# Tuning a nanobody against a release factor domain protein

The target is a peptide chain release factor domain-containing protein from Bacillales, possibly just one domain of it. The site is a mostly helical surface where acidic side chains surround methionines and other hydrophobic residues.

Target sequence: MKTMLDRLKSIEERYEKLNEYLSDPEVVNDPTKLREYSKEQSDIQETVEVYRQYRAAYDQLNDAKAMLEEKLDAEMRDMVKEEISELTEETERLEDELKILLIPKDPNDNKNVIVEVRGAAGGEEAALFCRKPLPHVQSLC

Starting nanobody (VHH): QVQLQESGGGLVQPGGSLRLSCAASGTIEDLYYVGWYRQAPGKERELVASITSSGRILYAESVEGRFTISRDNVKNTLYLQMNSLKPEDTAMYYCRDYRSKSWGQGTQVTVSS

Backbone model:
């Protein structure tokens, strides 16, 4: 049974694979593949970025907790306790964000509207309207 | 096993500056809970500065405003920039990694005219 963390790890591995594909000359020179892989990468980018923040914060939290098992001077102990409090809040917020990012999107909510992005259909770095057809009822981006 | 090696000590006149380095090697994963201590002849070893994983920093009152601790995660090196040095800063300076409970061998700082 896959846990949420197993899913996130798989998504990150896919993201890294997409980075490799987007550097492959055969892909770069094929407009259809380039578009497909670029879209997939863009679609999962925020999830990967938040996952990496979560993993770093979670690892730091565990390290800080392990530090309290050591004999520390009073000043370092107080600093570590404050760090635990902050990292606990941060990991909880990031976990909640990841749960939302993992809610399946409507397959037809693909930015078909996206083609009219901000007056620059196509060719746009502009934005792309990152998925804001109406308030993002199911999307955080 | 973490191994710590300090460098950068020496003889300097009052008002001068020195930059200490502590290079970490061995089976180290990070330098996230680290600090500088010093021991003057006839005195107990005392904390000079420390830094945590999130970058929280503590300075001893006697050095605050004059010393700056920093860390380079790429080089696995801890630094202590010491400015406006005073004769009472004369001591052996040690690097400490709290996670591995490791100490460096020390580097001597002597502030004398």
């Amino acid at each position: 049974m896959k846990t949420m963390l197993d899913r996130l790890k798989s998504i990150e591995e896919r993201y890294e694979k997409l980075n490799e594909y987007l550097s492959d000359p055969e892909v770069v020179n094929d407009p259809t593949k380039l578009r497909e892989y670029s879209k997939e990468q863009s679609d999962i980018q925020e999830t990967v970025e938040v996952y990496r923040q979560y993993r770093a914060a979670y690892d730091q939290l565990n390290d800080a907790k392990a530090m309290l098992e050591e004999k520390l001077d009073a000043e370092m102990r107080d600093m570590v306790k404050e760090e635990i409090s902050e990292l606990t809040e941060e990991t909880e917020r990031l976990e909640d964000e990841l749960k939302i990012l993992l809610i399946p999107k409507d397959p037809n909510d693909n930015k078909n509207v996206i083609v009219e992005v901000r007056g620059a259909a196509g060719g746009e770095e502009a934005a792309l309207f990152c998925r804001k057809p109406l308030p993002h009822v199911q999307s955080l981006c | 096993q973490v191994q710590l090696q300090e460098s950068g000590g020496g003889l300097v006149q009052p008002g001068g500056s020195l930059r200490l380095s502590c290079a970490a090697s061995g089976t180290i994963e990070d330098l996230y809970y680290v600090g500088w201590y010093r021991q003057a002849p006839g005195k107990e070893r005392e904390l000079v500065a420390s830094i945590t994983s999130s970058g929280r920093i503590l300075y001893a009152e006697s050095v605050e405003g004059r010393f700056t601790i920093s860390r380079d995660n790429v080089k696995n090196t801890l630094y202590l920039q010491m400015n406006s040095l005073k004769p009472e800063d004369t001591a052996m300076y040690y690097c400490r990694d709290y996670r591995s409970k490791s100490w460096g061998q020390g580097t001597q700082v002597t502030v004398s005219s």

All structures and binding outcomes here are computed, not measured. Numbering is sequential along each chain, with no antibody scheme. Every swap is in the binder, and its contact partners are target residues. Each variant is built on and compared with the reference, the best design so far.

## 1. Tyr33Arg + Ser53Tyr

Tyr33 in CDR1 lies against the target's Asp63, Met67, Val80 and Glu83. It hydrogen-bonds to Glu83, as does the backbone of Ser53 in CDR2. After these swaps, how well does the nanobody bind?

Probably about as well as before, though in a different pose. Arg33 touches Met67 and forms a salt bridge with Glu83, while Tyr53 finds no lasting partner. The charge pair may offset lost packing. The starting design remains the reference.

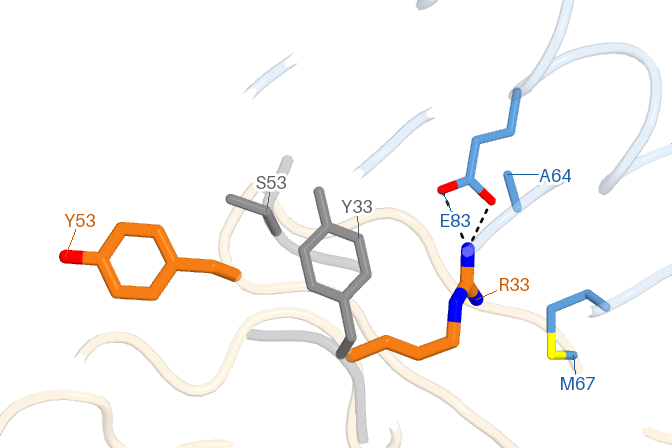
Tyr33Arg + Ser53Tyr near Met67 and Glu83, with the old binder overlaid on the new pose; old side chains are gray, new ones orange and target residues blue. Throughout, dashed lines are the polar contacts of just the one model drawn; the text counts only contacts that most of the models share.

## 2. Arg56His + Lys101Arg

Arg56 in CDR2 rests on Met79 and Glu82 and forms salt bridges with Glu82 and Glu86. Lys101 in CDR3 pairs with Glu70. Should these swaps be avoided?

Not necessarily; they are predicted to be neutral, and the reference stands. His56 touches Glu82 and Glu83 and hydrogen-bonds to Glu86, perhaps replacing some of what arginine offered. Arg101 preserves the bridge to Glu70.

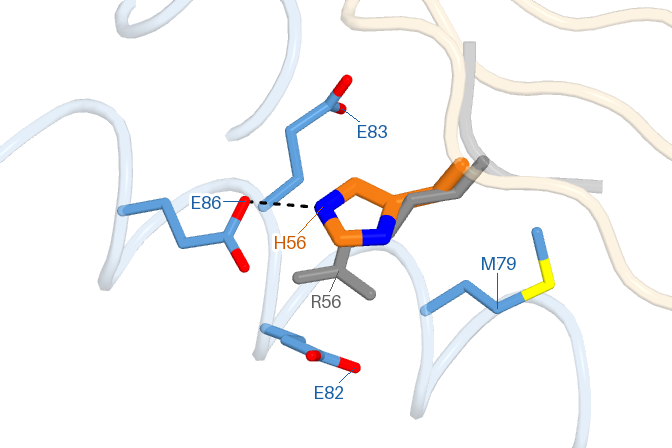
Arg56His beside Met79, Glu82, Glu83 and Glu86.

## 3. Ile57Thr + Tyr98Arg

Ile57 in CDR2 only grazes Met79, while Tyr98 in CDR3 sits against Leu72 and Met76. Is this variant predicted to improve on the reference?

No, it is a step backward, with no reliable pose. Both swaps make hydrophobic positions more polar, but their effects cannot be separated.

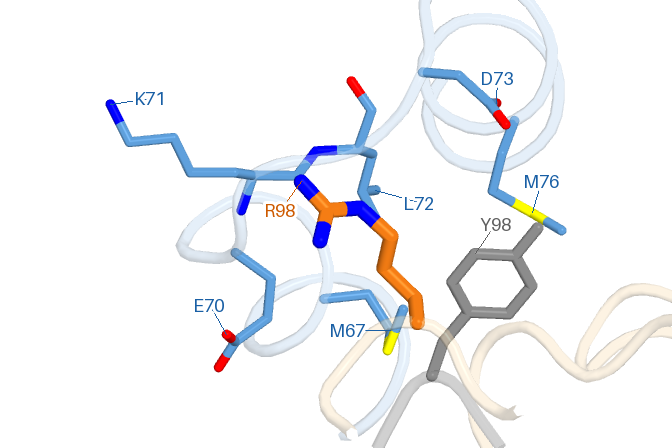
Tyr98Arg on the earlier pose, near Met67, Leu72 and Met76.

## 4. Tyr33His + Thr52Tyr

Tyr33 spans Asp63, Met67, Val80 and Glu83. Thr52 in CDR2 touches Met79, and both hydrogen-bond to Glu83. What verdict does this pair earn?

Unfavourable; predicted binding goes down and the placement is uncertain. The smaller histidine may cover less surface, or the bulky tyrosine may crowd the helix.

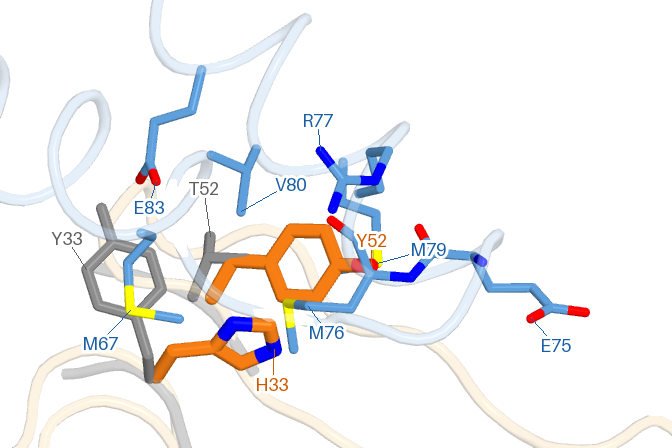
Tyr33His + Thr52Tyr on the earlier pose, near Met67, Met79 and Glu83.

## 5. Ser53Thr + Ser54Lys

Both CDR2 serines hydrogen-bond to Glu83 through their backbones, and Ser54 adds packing and another hydrogen bond there. How well does the nanobody bind with these swaps?

Probably better than before, so this becomes the reference. Both backbone bonds survive, Thr53 touches Gln60, and Lys54 reaches Glu90 for a salt bridge. Binder Tyr32 also settles against Asp63. The pair plausibly helps by extending the interface while preserving the hold on Glu83.

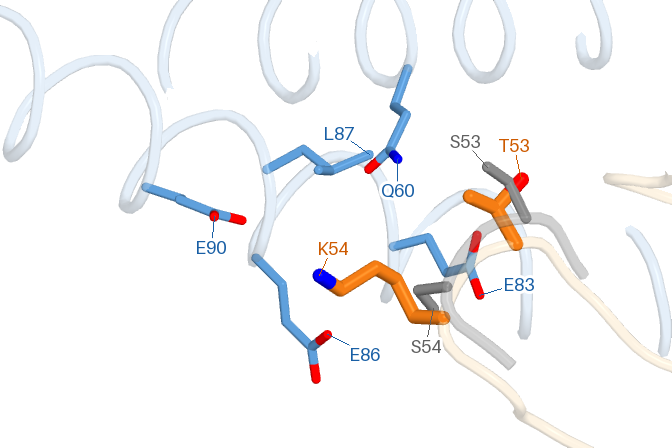
Ser53Thr + Ser54Lys with Gln60, Glu83 and Glu90.

## 6. Ile57Tyr

Ile57 makes only glancing contact with Met79. Should a tyrosine here be avoided?

Yes, predicted binding drops, and no dependable pose emerges. Target contacts do not explain this; isoleucine may instead support the shape of CDR2.

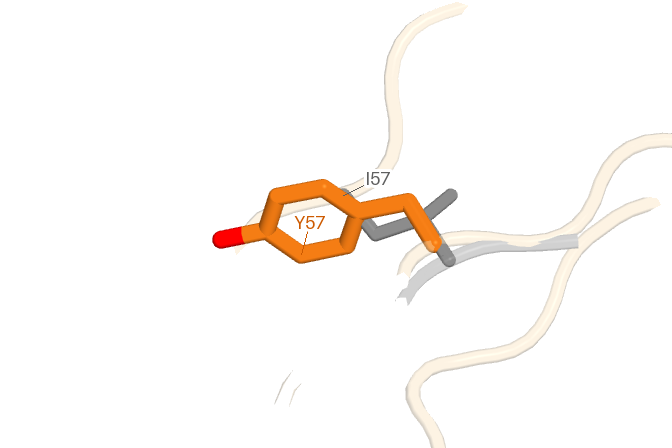
Ile57Tyr on the earlier pose, with no target residue close enough to draw.

## 7. Tyr32Phe

Tyr32 in CDR1 leans on Asp63. Is phenylalanine expected to be an improvement?

No, it is a step backward, leaving the pose in doubt. Only a hydroxyl is removed, which suggests that a ring beside this acidic residue benefits from a polar group.

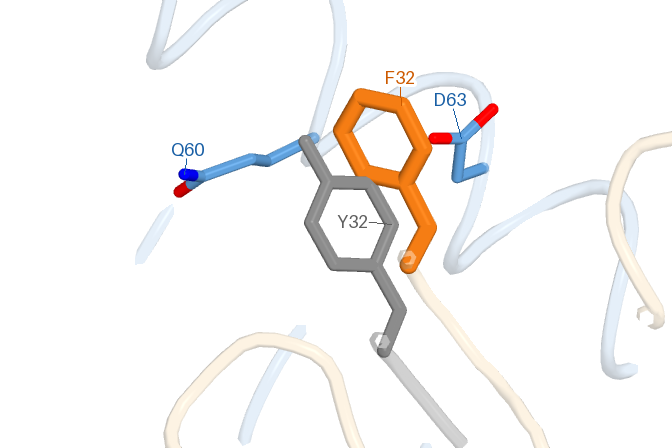
Tyr32Phe beside Gln60 and Asp63.

## 8. Leu58Lys + Tyr98Ile

Leu58 in CDR2 contacts Glu75 and Met79, and Tyr98 now covers Met67, Leu72 and Met76. What is the verdict on these swaps?

Strongly unfavourable; predicted binding falls steeply, without a credible pose. A charge at 58 and a shorter, branched side chain at 98 could each disturb packing on the methionines.

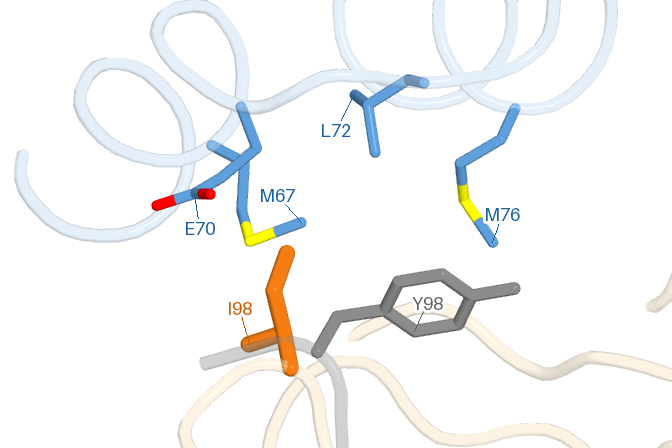
Tyr98Ile on the earlier pose, near Met67, Leu72 and Met76.

## 9. Thr52Asn + Thr53Asn

Thr52 touches Met79 and Glu83, Thr53 touches Gln60, and both hydrogen-bond to Glu83. With two asparagines, how well does the nanobody bind?

Probably far less well, and the model cannot settle on a placement. Asparagine is polar too, but its different shape may misalign the bonds around Glu83.

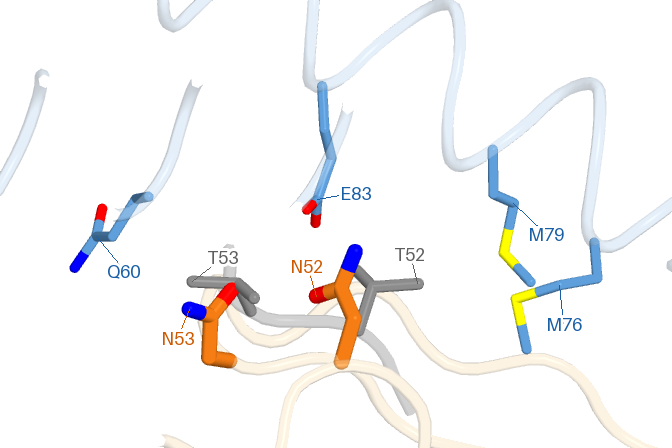
Thr52Asn + Thr53Asn on the earlier pose, near Gln60, Met79 and Glu83.

## 10. Arg99Pro

Arg99 in CDR3 forms a salt bridge with Asp63. Should proline be avoided here?

No, it boosts predicted binding and joins the reference. Pro99 rests against Asp63, and the bridges from binder positions 99 and 101 disappear. Elsewhere, binder Tyr32 gains contact with Asp59, framework Leu47 meets Met76, and Thr53 hydrogen-bonds to Gln60. Proline may stiffen CDR3 in a shape that seats the whole nanobody better.

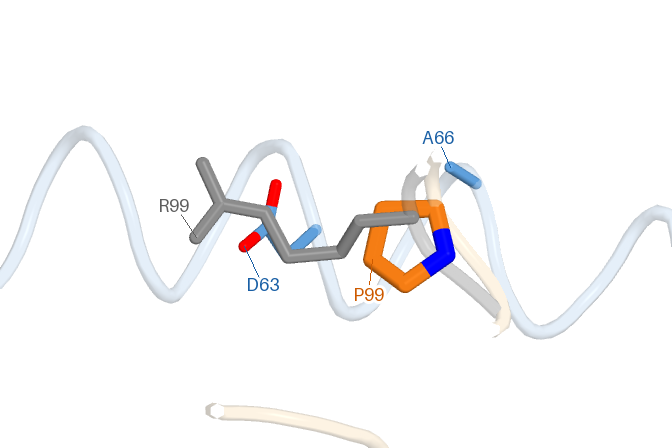
Arg99Pro near Asp63 and Ala66, with the old binder overlaid on the new pose.

## 11. Leu58Arg + Tyr98Asn

Leu58 now lies against Glu75 and Met76, and Tyr98 against Met67 and Glu70. Is this variant predicted to beat the reference?

No, it is a large step backward, with no trustworthy pose. As in variant 8, lost hydrophobic packing is a plausible cause, but neither swap is isolated.

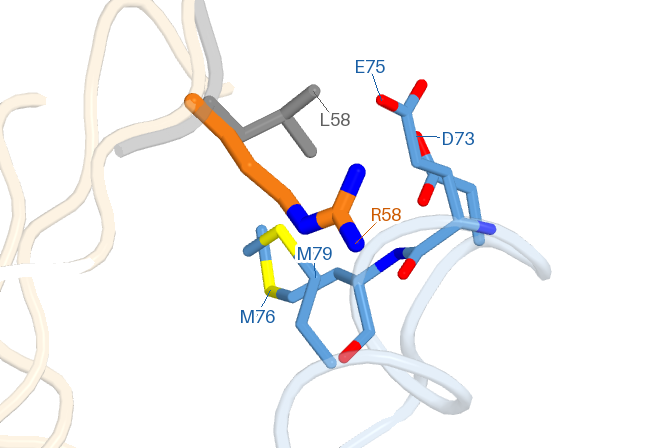
Leu58Arg on the earlier pose, near Glu75, Met76 and Met79.

## 12. Tyr98Arg

Tyr98 contacts Met67 and Glu70. What verdict does arginine earn on its own?

Strongly unfavourable; predicted binding drops sharply and the pose is unresolved. In this version of the binder, a positive charge near Glu70 apparently cannot make up for the missing ring.

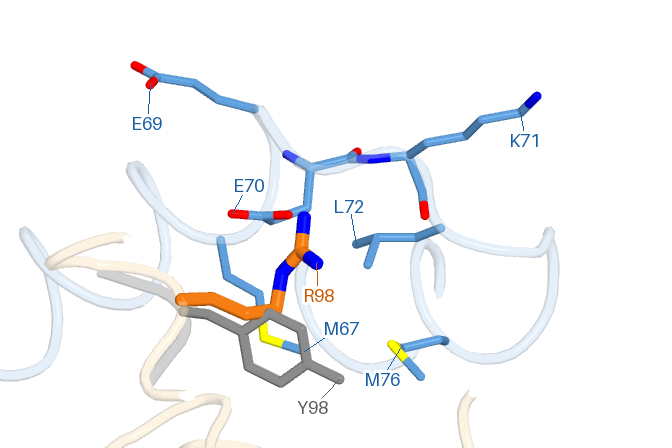
Tyr98Arg on the earlier pose, near Met67, Glu70 and Leu72.

## 13. Tyr32His

Tyr32 now rests on Asp59, Gln60 and Asp63. How well does the nanobody bind with histidine instead?

Probably better, making this the reference. His32 keeps all three contacts and adds a hydrogen bond to Asp63, although Lys54 loses its backbone bond to Glu83. Together with the phenylalanine result, this suggests the patch prefers a ring that can donate a hydrogen bond.

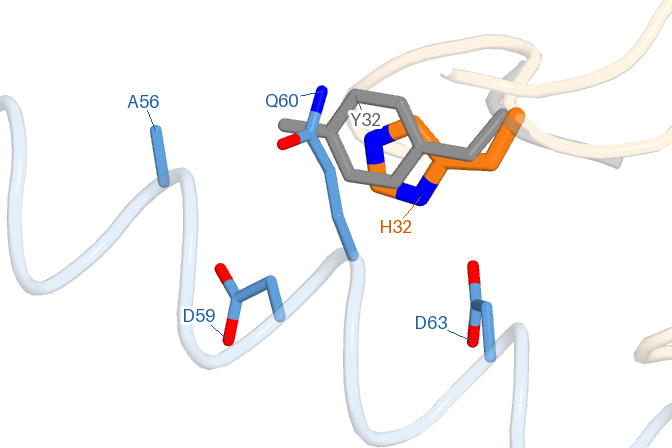
Tyr32His beside Asp59, Gln60 and Asp63.

## 14. Tyr98Arg + Ser100Arg

Tyr98 currently touches Met67 and Met76, while its CDR3 neighbour Ser100 has no steady partner. Should this pair be avoided?

No, predicted binding rises, and both swaps enter the reference. Arg98 lies against Met67, Arg100 forms a salt bridge with Asp63, and Pro99 gains contact with Met67. Leu58 loses a contact with Met79.

The new bridge may compensate for the lost ring. However, His32 has also arrived since Tyr98Arg was tried alone, so Arg100 cannot take sole credit.

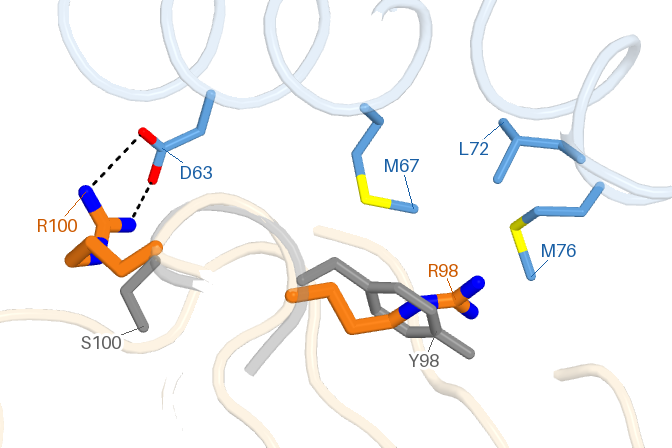
Tyr98Arg + Ser100Arg with Asp63, Met67 and Met76.

## 15. Thr52Ser + Thr53Asp

Thr52 touches and hydrogen-bonds to Glu83, and Thr53 does the same with Gln60. Are these swaps expected to be an improvement?

No, they are a major step backward, and no convincing pose is found. Serine gives up a methyl group that may aid packing, while aspartate could be repelled by the acidic surface.

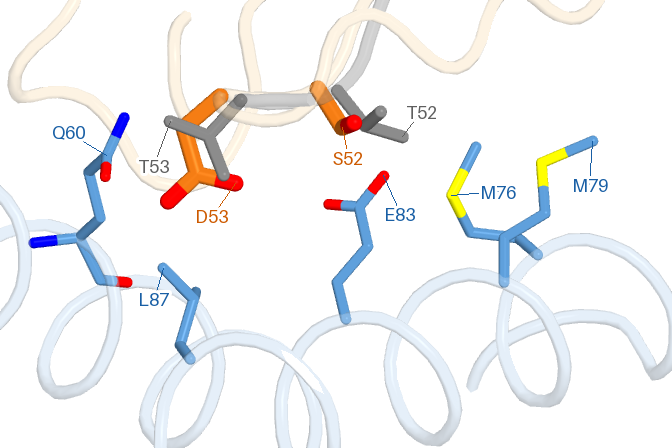
Thr52Ser + Thr53Asp on the earlier pose, near Gln60, Met79 and Glu83.

## 16. Thr53Tyr + Arg56His

Thr53 engages Gln60. Arg56 lies across Met79, Glu82 and Glu83 and forms salt bridges with Glu82, Glu83 and Glu86. What is the verdict on this pair?

Strongly unfavourable; predicted binding goes far down. Tyr53 keeps Gln60 and adds contacts with Leu87 and Glu83, but His56 retains only Met79. Binder Lys54 leaves Leu87 and Glu90, pairing with Glu86 instead.

Lost charge pairing is a likely cost. Both new residues appeared separately in neutral variants earlier, so their effect seems to depend on the surrounding residues and pose.

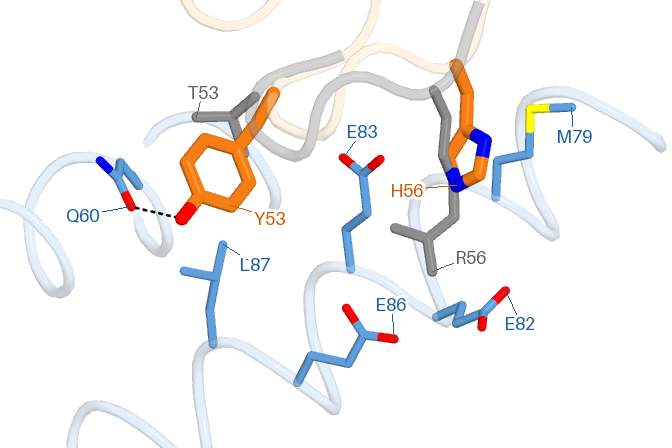
Thr53Tyr + Arg56His with Gln60, Met79, Glu82, Glu83 and Glu86.

## What does this target want from a binder?

The best design is variant 14, carrying Tyr32His + Ser53Thr + Ser54Lys + Tyr98Arg + Arg99Pro + Ser100Arg. It is predicted to bind far better than the starting nanobody, with a confidently modelled interface.

Final sequence: QVQLQESGGGLVQPGGSLRLSCAASGTIEDLHYVGWYRQAPGKERELVASITTKGRILYAESVEGRFTISRDNVKNTLYLQMNSLKPEDTAMYYCRDRPRKSWGQGTQVTVSS

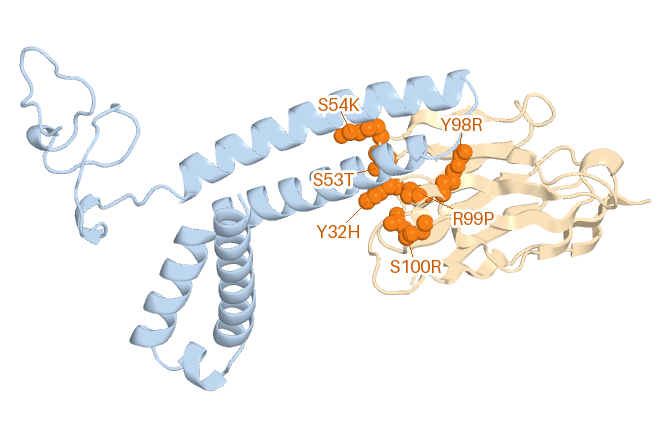
The whole final complex, with the target pale blue, the binder pale orange and the changed side chains as orange spheres.

The predictions favour long, positive side chains facing the target's acids. Binder Lys54 pairs with Glu90, Arg56 with Glu82, Glu83 and Glu86, Arg96 with Glu70, and Arg100 with Asp63. They also favour well-placed hydrogen bonds: from the rings of His32 and Tyr33 to Asp63 and Glu83 respectively, and from the compact Thr52 and Thr53 to Glu83 and Gln60.

Packing matters alongside charge. Binder Tyr33, Arg98 and Pro99 cover the target's Met67, and Leu58 covers Met76. Proline at 99 is favoured even at the cost of salt bridges.

The predictions argue against phenylalanine at 32, tyrosine at 57, and replacing Tyr98 in isolation with arginine, which succeeds only alongside His32 and Arg100. On the weaker evidence of paired swaps, they also discourage replacing Thr52, putting asparagine or aspartate at 53, adding a positive charge at 58, and giving up Arg56 once it bridges the glutamate cluster.